Researcher: How does a binder grip a surface where glutamates crowd around an arginine, right beside a partly hydrophobic loop? That is the problem on this CobQ/CobB/MinD/ParA nucleotide binding domain-containing protein from a bioreactor metagenome. Our binder is a nanobody, and each chain is numbered sequentially.

The target sequence is: MVLIVAEPSVSGISDMERIIRTAEIFHTPLCVCVNKADINLEMTEQIERFCEEKQIPFVGTIPYDPLAVTAINDGITIVEIDCPSGRAVRQIYAETLRLLHAGVRGIKE

The starting nanobody is: EVQLVESGGGLVQPGGSLRLSCAASGSISYNYRQAWYRQAPGKGRELVAGIRIAGVTKYADSVKGRFTISRDNAKNTLYLQMNSLRPEDTAVYYCAFIPTYRRSRDEFDYWGQGTLVTVSS

The predicted pose of the binder on its target:
């Protein structure tokens, strides 16, 4: 399974679409989240709606978080910090795992 | 295994306010579109307000400027603040959690049992 981390910009959407086309060719399972989602909520919603139309799982959004920059500079991961982006990443990770496990069992139904 | 429980309904005079809550219990921790619907006696169910995973909100024209949808993801709770209530707002109000992706039986719309709001003079 490939998790696409898109940015809510014209170039971010274009990059996401290119990755999706490649994954479809190889029949690779996909899910999508949007990083820095709050910088452009309108484009974030466009990505969410695109995923719904294509039936690609949209597993969440990650807010822009200045504390993430601080964590990287201090050599620790944002998952270890109780901050908006760290909480978002943990939730996206959990949802991605649920999709992975459900895909193994649910598809054969 | 997800249960949605609405609360906050009741009887209120025209012009009054109510705040509805929808608490999700069980193993729900993932992203859903969340919405409030209502059904007046003898009428079909209609969308009142919705909030997408990305956080963008929308409202029925009849409630714009009077109702506000919000959520607290930490408490797994959806809210509807209803101001300037009118008799035509009288209905049973339902919350719904709606997945944007469906691949199996586990991807159902979840609905609460409803909470009655009565607006009368």
């Amino acid at each position: 399974m490939v998790l696409i981390v898109a940015e809510p910009s014209v170039s971010g959407i274009s990059d996401m679409e290119r990755i999706i086309r490649t994954a479809e060719i190889f029949h690779t399972p996909l899910c999508v989240c949007v990083n820095k989602a709050d910088i452009n909520l309108e484009m974030t919603e466009q990505i969410e709606r695109f995923c719904e139309e294509k039936q690609i799982p949209f597993v969440g959004t990650i807010p822009y978080d200045p504390l993430a920059v601080t964590a990287i500079n201090d050599g620790i991961t944002i998952v270890e910090i109780d901050c908006p982006s760290g909480r978002a990443v943990r939730q996206i990770y959990a949802e991605t795992l649920r999709l992975l496990h459900a895909g193994v069992r649910g598809i054969k139904e | 295994e997800v249960q949605l429980v609405e609360s906050g309904g009741g009887l209120v005079q025209p012009g009054g306010s109510l705040r509805l809550s929808c608490a999700a219990s069980g193993s729900i921790s993932y992203n859903y579109r969340q919405a409030w619907y209502r059904q007046a006696p003898g009428k079909g169910r209609e969308l009142v307000a919705g909030i997408r995973i990305a956080g963008v909100t929308k409202y029925a024209d009849s409630v714009k400027g009077r109702f506000t949808i919000s959520r607290d993801n930490a408490k797994n709770t959806l809210y509807l603040q209803m101001n300037s209530l009118r008799p035509e707002d009288t209905a049973v109000y339902y919350c719904a959690f709606i997945p944007t992706y469906r691949r199996s039986r586990d991807e159902f719309d979840y609905w609460g049992q409803g909470t009655l709001v009565t607006v009368s003079s």

Modeller: The site spans that acidic helix, the loop after it and a helix near the target's C-terminus. All structures and statements about binding here come from computation, not from experiment.

Researcher: Take Arg33Asn/Val56Asn. The binder's Arg33, in CDR1, forms a salt bridge with target Glu52, and its Val56, in CDR2, rests against target Glu45.

Modeller: Predicted affinity is lower than for the starting design, our running best. The mutant has no reliable placement on the target. Asparagine cannot form the salt bridge and is more polar than valine, so either change could be responsible.

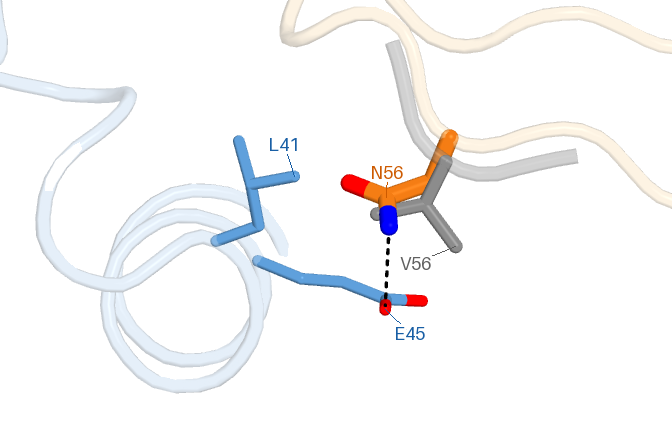
Val56Asn near target Leu41 and Glu45, with the old side chain gray, the new one orange and target residues blue. Here and below, any dashes link polar atoms that lie close in one sampled model; some don't hold up in repeat predictions, and the text doesn't count them.

Researcher: What about Arg52Gly/Arg102Gln? Binder Arg52, in CDR2, lies against target Glu45, Glu48 and the like-charged Arg49, forming salt bridges with Glu48 and Glu52. Binder Arg102, in CDR3, has a backbone hydrogen bond with target Gln55.

Modeller: Predicted affinity is much lower, and no dependable pose emerges. Glycine removes both packing and positive charge from the acidic helix, which seems the likelier cause, since backbone bonds depend less on side chains.

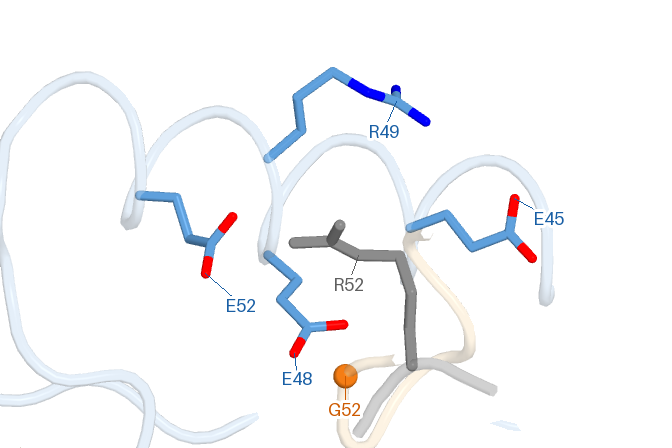
Arg52Gly with target Glu45, Glu48, Arg49 and Glu52.

Researcher: And Tyr30Asn/Ile53Phe? Binder Tyr30, in CDR1, only grazes target Gln91, Glu95 and Arg98. Binder Ile53 sits against target Glu48 and Phe58, with a backbone hydrogen bond to Glu48.

Modeller: This mutant has far lower predicted affinity and no trustworthy pose. A rigid phenyl ring may not fit where isoleucine does, although the two changes cannot be separated.

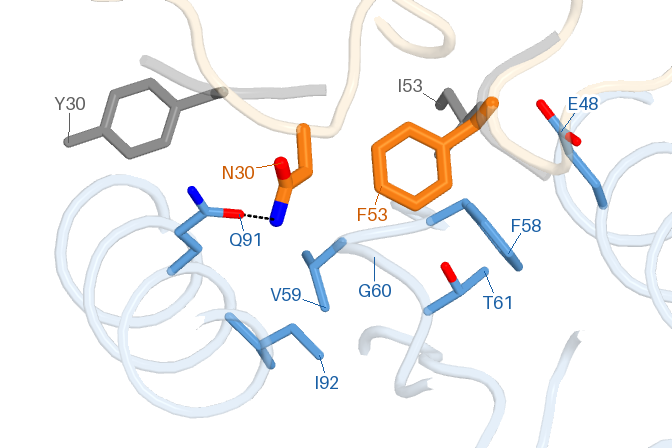
Ile53Phe and Tyr30Asn with target residues including Glu48, Phe58 and Gln91.

Researcher: Consider Arg52Asp/Thr100Asn. Arg52 pairs with the target's glutamates, while Thr100, in CDR3, touches target Glu52 and has a backbone hydrogen bond with Gln55.

Modeller: Predicted affinity is lower by a wide margin, with the binding position unresolved. Aspartate would put a negative charge among negative charges, so repulsion is plausible. Losing threonine's branched shape may add to the cost.

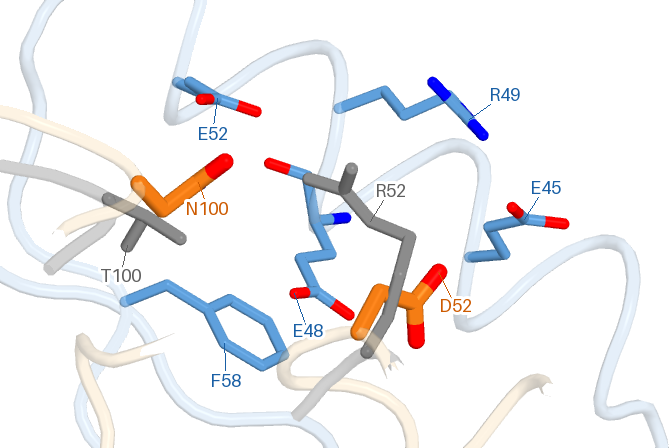
Arg52Asp and Thr100Asn, laid onto the earlier design's pose, with target Glu45, Glu48, Arg49, Glu52 and Phe58.

Researcher: How does Ile53Asp/Thr100Ile fare? Ile53 leans on target Glu48 and Phe58, and Thr100 meets target Glu52 and Gln55.

Modeller: The result is much lower predicted affinity, without a credible pose. Aspartate probably suits neither an acidic neighbour nor an aromatic one. Isoleucine at 100 also replaces a hydroxyl with extra bulk.

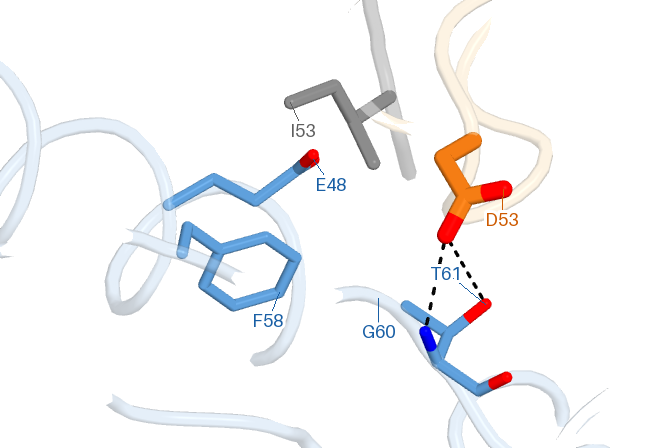
Ile53Asp with target Glu48, Phe58, Gly60 and Thr61.

Researcher: Then Ala54Val/Thr100Asp? Ala54, in CDR2, touches target Thr44 and hydrogen-bonds through its backbone to Glu48. Thr100 rests on target Glu52.

Modeller: Predicted affinity is far lower, and the placement is uncertain. Valine may crowd a close backbone contact, while aspartate would bring a like charge up to target Glu52. Either could explain it.

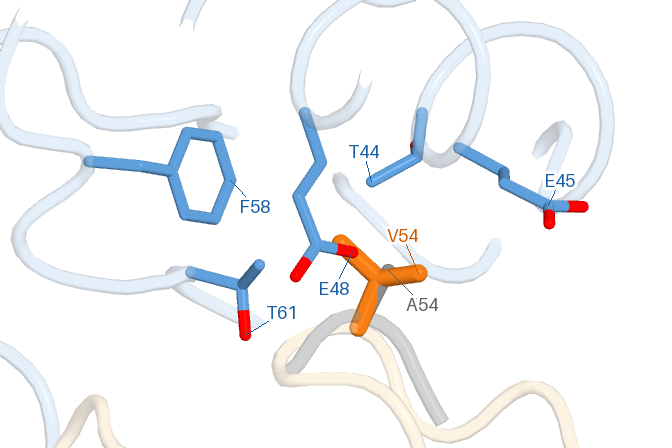
Ala54Val with target Thr44, Glu45, Glu48, Phe58 and Thr61.

Researcher: What happens with Arg52Asp/Arg103Asn? Arg52 bridges to target Glu48 and Glu52, and Arg103, in CDR3, just brushes target Ala102 and Gly103.

Modeller: Predicted affinity is again much lower, and no pose is convincing. Arg103 has little contact to lose, so suspicion falls mainly on the charge reversal at binder position 52.

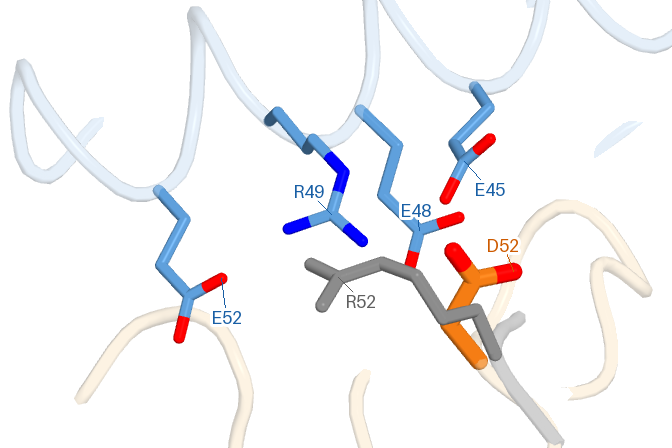
Arg52Asp, laid onto the earlier design's pose, with target Glu45, Glu48, Arg49 and Glu52.

Researcher: And Arg103Lys/Ser104Ile? Arg103 has only that glancing contact, and its CDR3 neighbour Ser104 has no lasting contact with the target.

Modeller: Predicted affinity is higher, so this mutant becomes the running best. Ile104 settles against Leu99 and Ala102 on the target's C-terminal helix, while Lys103 grazes target Gln55 and Ile107. Binder Tyr101 also gains contact with target Ile56. Covering a nonpolar patch with isoleucine is a likely benefit, though the lysine may contribute.

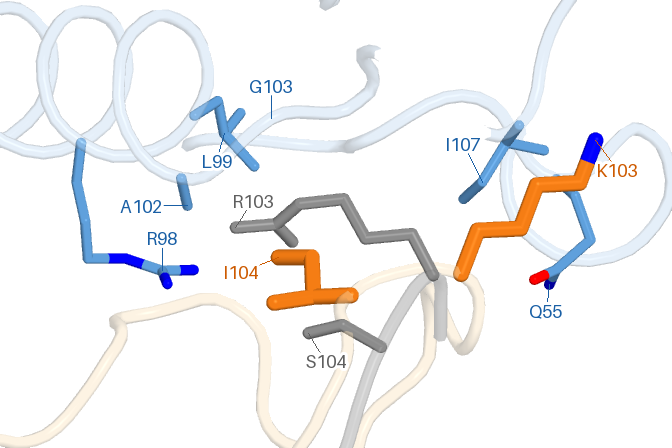
Arg103Lys and Ser104Ile with target residues including Gln55, Leu99, Ala102 and Ile107.

Researcher: From there, take Val56Ile/Ile104Ser. Binder Val56 touches target Glu45, and Ile104 covers target Leu99 and Ala102.

Modeller: Against the new running best, predicted affinity is lower. The binder's Ile56 reaches target Leu41 as well as Glu45, but Ser104 lets go of the nonpolar patch. That supports a role for Ile104, although position 56 changes too.

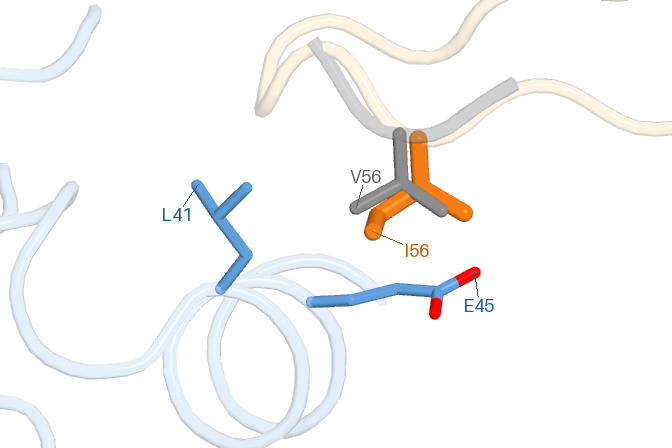
Val56Ile with target Leu41 and Glu45.

Researcher: What of Arg52Leu/Tyr101Gly? Arg52 holds the acidic helix, and Tyr101, in CDR3, lies along the target's loop at Gln55, Ile56 and Pro57.

Modeller: Predicted affinity is far lower. The nanobody adopts a different pose, with Leu52 against target Glu48 and Glu52 and the Gly101 backbone hydrogen-bonded to target Glu95. Leucine offers no charge and glycine no ring, so the original orientation probably loses support on both helix and loop.

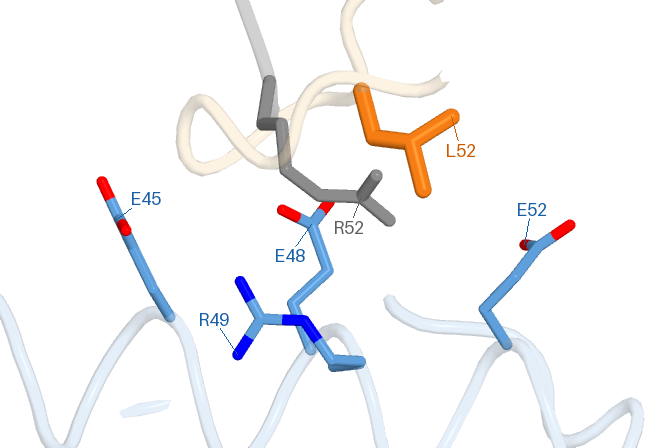
Arg52Leu with target Glu45, Glu48, Arg49 and Glu52.

Researcher: How about Tyr30Ala/Pro99Leu? In the running best, Tyr30 rests on target Gln91, while Pro99, in CDR3, makes no consistent contact.

Modeller: This mutant has higher predicted affinity and takes over as the running best. Ala30 sits against target Glu95, and the binder's Leu99 lightly touches target Glu52. Binder Lys103 gains a backbone-to-backbone hydrogen bond with target Lys108, and Arg52 no longer has its charge close to target Arg49. A smaller residue at 30 or a CDR3 freed from proline may let the binder seat better, but neither change is isolated.

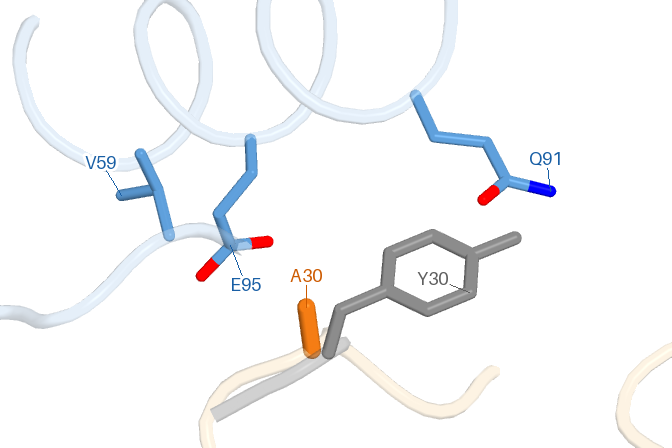
Tyr30Ala with target Val59, Gln91 and Glu95.

Researcher: On that background, what does Arg52Asp/Asp106Gly do? Arg52 still bridges to target Glu48 and Glu52, and Asp106, in CDR3, has no stable target contact.

Modeller: Much lower predicted affinity follows, with no reliable pose. Glycine could loosen CDR3, but Asp52 has now fared this way with three different partner changes, which points to repulsion from the target's glutamates.

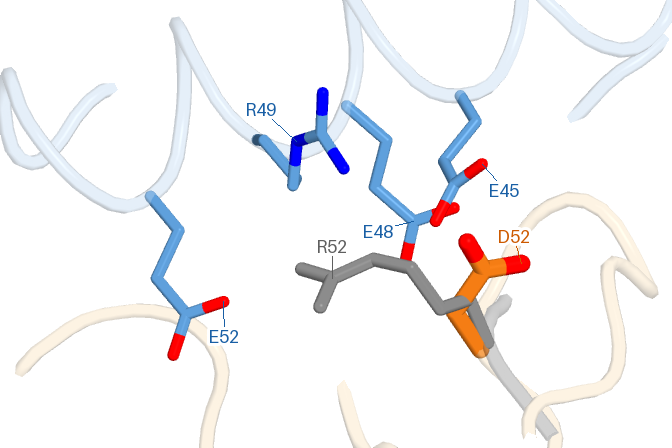
Arg52Asp, laid onto the earlier design's pose, with target Glu45, Glu48, Arg49 and Glu52.

Researcher: And Arg52Lys/Tyr101Phe? Arg52 has those same salt bridges, and Tyr101 lies on target Gln55, Ile56 and Pro57.

Modeller: Predicted affinity is lower. Phe101 keeps the loop contacts. Lys52 touches target Glu48 but forms its salt bridge with Glu45, and binder Val56 loses a contact it has in the running best with target Leu41. Arginine's broad guanidinium group probably spans Glu48 and Glu52 better than lysine's amine can, though the missing tyrosine hydroxyl may also matter.

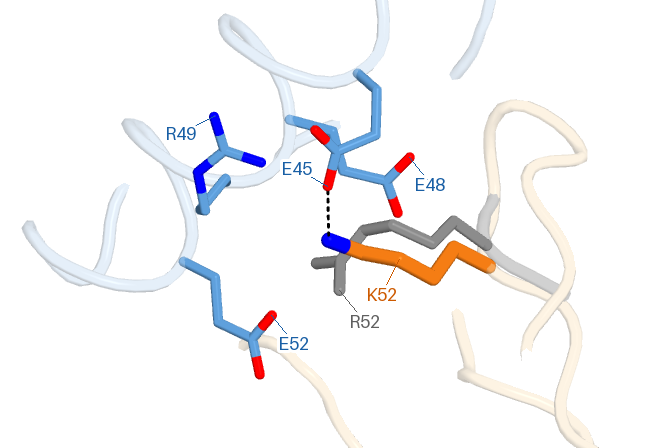
Arg52Lys with target Glu45, Glu48, Arg49 and Glu52.

Researcher: Consider Arg105Lys/Glu107Gly, both in CDR3. Arg105 lies against target Lys108, and Glu107 forms a salt bridge with target Arg98.

Modeller: Here predicted affinity is lower than for the running best. Gly107 loses contact, and Lys105 only skims target Ala102. The backbone bond between binder Lys103 and target Lys108 disappears, and Arg52's charge is near target Arg49 again. Losing the salt bridge may cost affinity directly, or the changes may shift the whole loop.

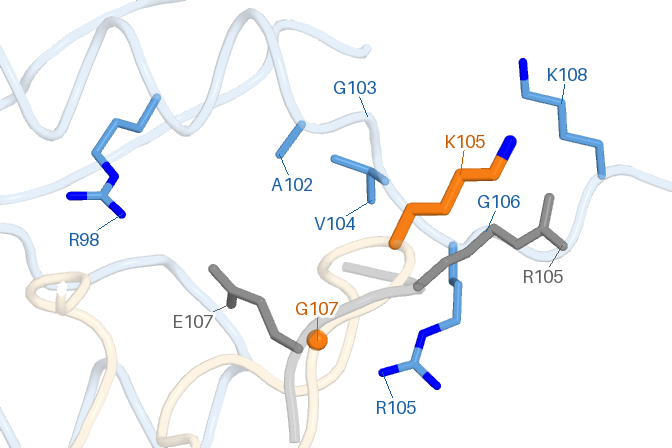
Arg105Lys and Glu107Gly with target residues including Arg98, Ala102 and Lys108.

Researcher: What about Arg52Phe/Arg102Tyr? Arg52 sits among the target's glutamates, and Arg102 has its backbone bond with target Gln55.

Modeller: Predicted affinity is far lower, and the complex has no well-defined arrangement. Phenylalanine supplies bulk but cannot pair with carboxylates, which fits the other replacements at 52. The tyrosine's share is unknown.

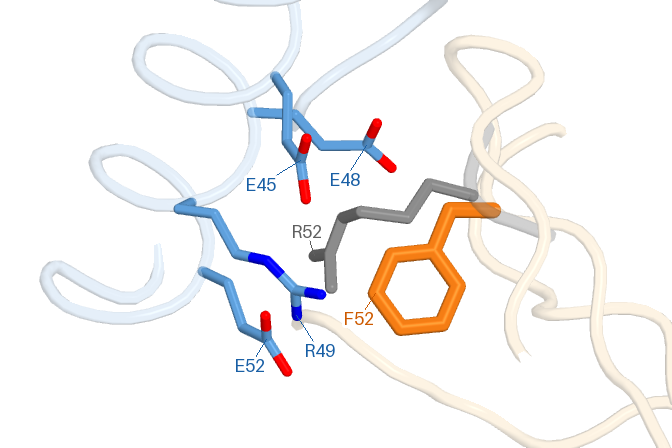
Arg52Phe with target Glu45, Glu48, Arg49 and Glu52.

Researcher: And Asn31Ser/Arg33Ser, in CDR1? Asn31 brushes target Glu95 and Arg98, and Arg33 pairs with target Glu52.

Modeller: Predicted affinity is lower, so the running best stays. Ser31 still grazes target Glu95, but Ser33 makes no lasting contact. Binder Arg52 also loses its packing against target Arg49, and Ile53 its packing against Glu48. Arg33's salt bridge may therefore help seat CDR2 on the helix.

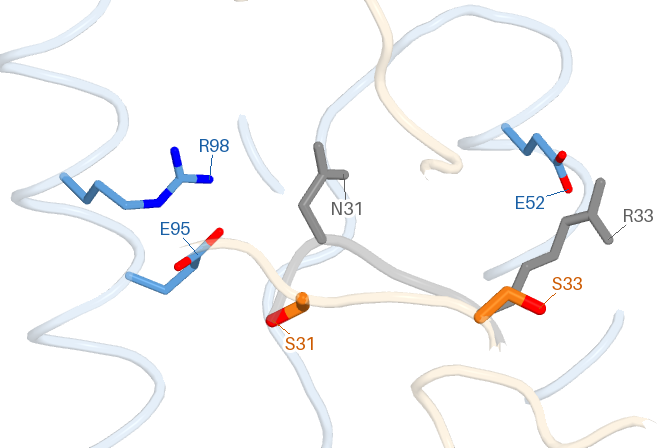
Asn31Ser and Arg33Ser with target Glu52, Glu95 and Arg98.

Researcher: Which design comes out best overall?

Modeller: The one carrying Tyr30Ala/Pro99Leu/Arg103Lys/Ser104Ile. Its predicted affinity is much higher than the starting design's, though confidence in the modelled interface is only moderate.

Its sequence is: EVQLVESGGGLVQPGGSLRLSCAASGSISANYRQAWYRQAPGKGRELVAGIRIAGVTKYADSVKGRFTISRDNAKNTLYLQMNSLRPEDTAVYYCAFILTYRKIRDEFDYWGQGTLVTVSS

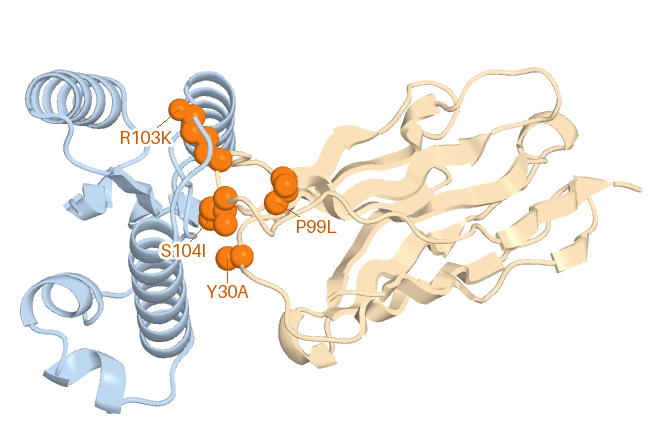
The whole final complex, with the target pale blue, the binder pale orange and the side chains that differ from the start as orange spheres.

Researcher: So what does this target want from a binder?

Modeller: The predictions favor arginines at binder positions 33 and 52, facing target Glu52 and Glu48. Beside them, Ile53 and a small Ala54 fit against target Phe58 and hydrogen-bond through their backbones to Glu48, while a nonpolar Val56 covers Leu41 and Glu45. The target's Gln55 takes backbone bonds from binder Thr100 and Arg102, with Tyr101's ring lying along the adjoining loop.

Toward the target's C-terminus, they favor a hydrophobic side chain at binder position 104 against target Ala102, an acid at 107 opposite Arg98, and Lys103 and Arg105 alongside Lys108. Alanine at binder position 30 is favored together with leucine at 99.

Because the changes come in pairs, each preference is an inference. The predictions argue against acids facing the target's glutamates, extra bulk at binder positions 53 and 54, and, most consistently, replacing Arg52, even with lysine.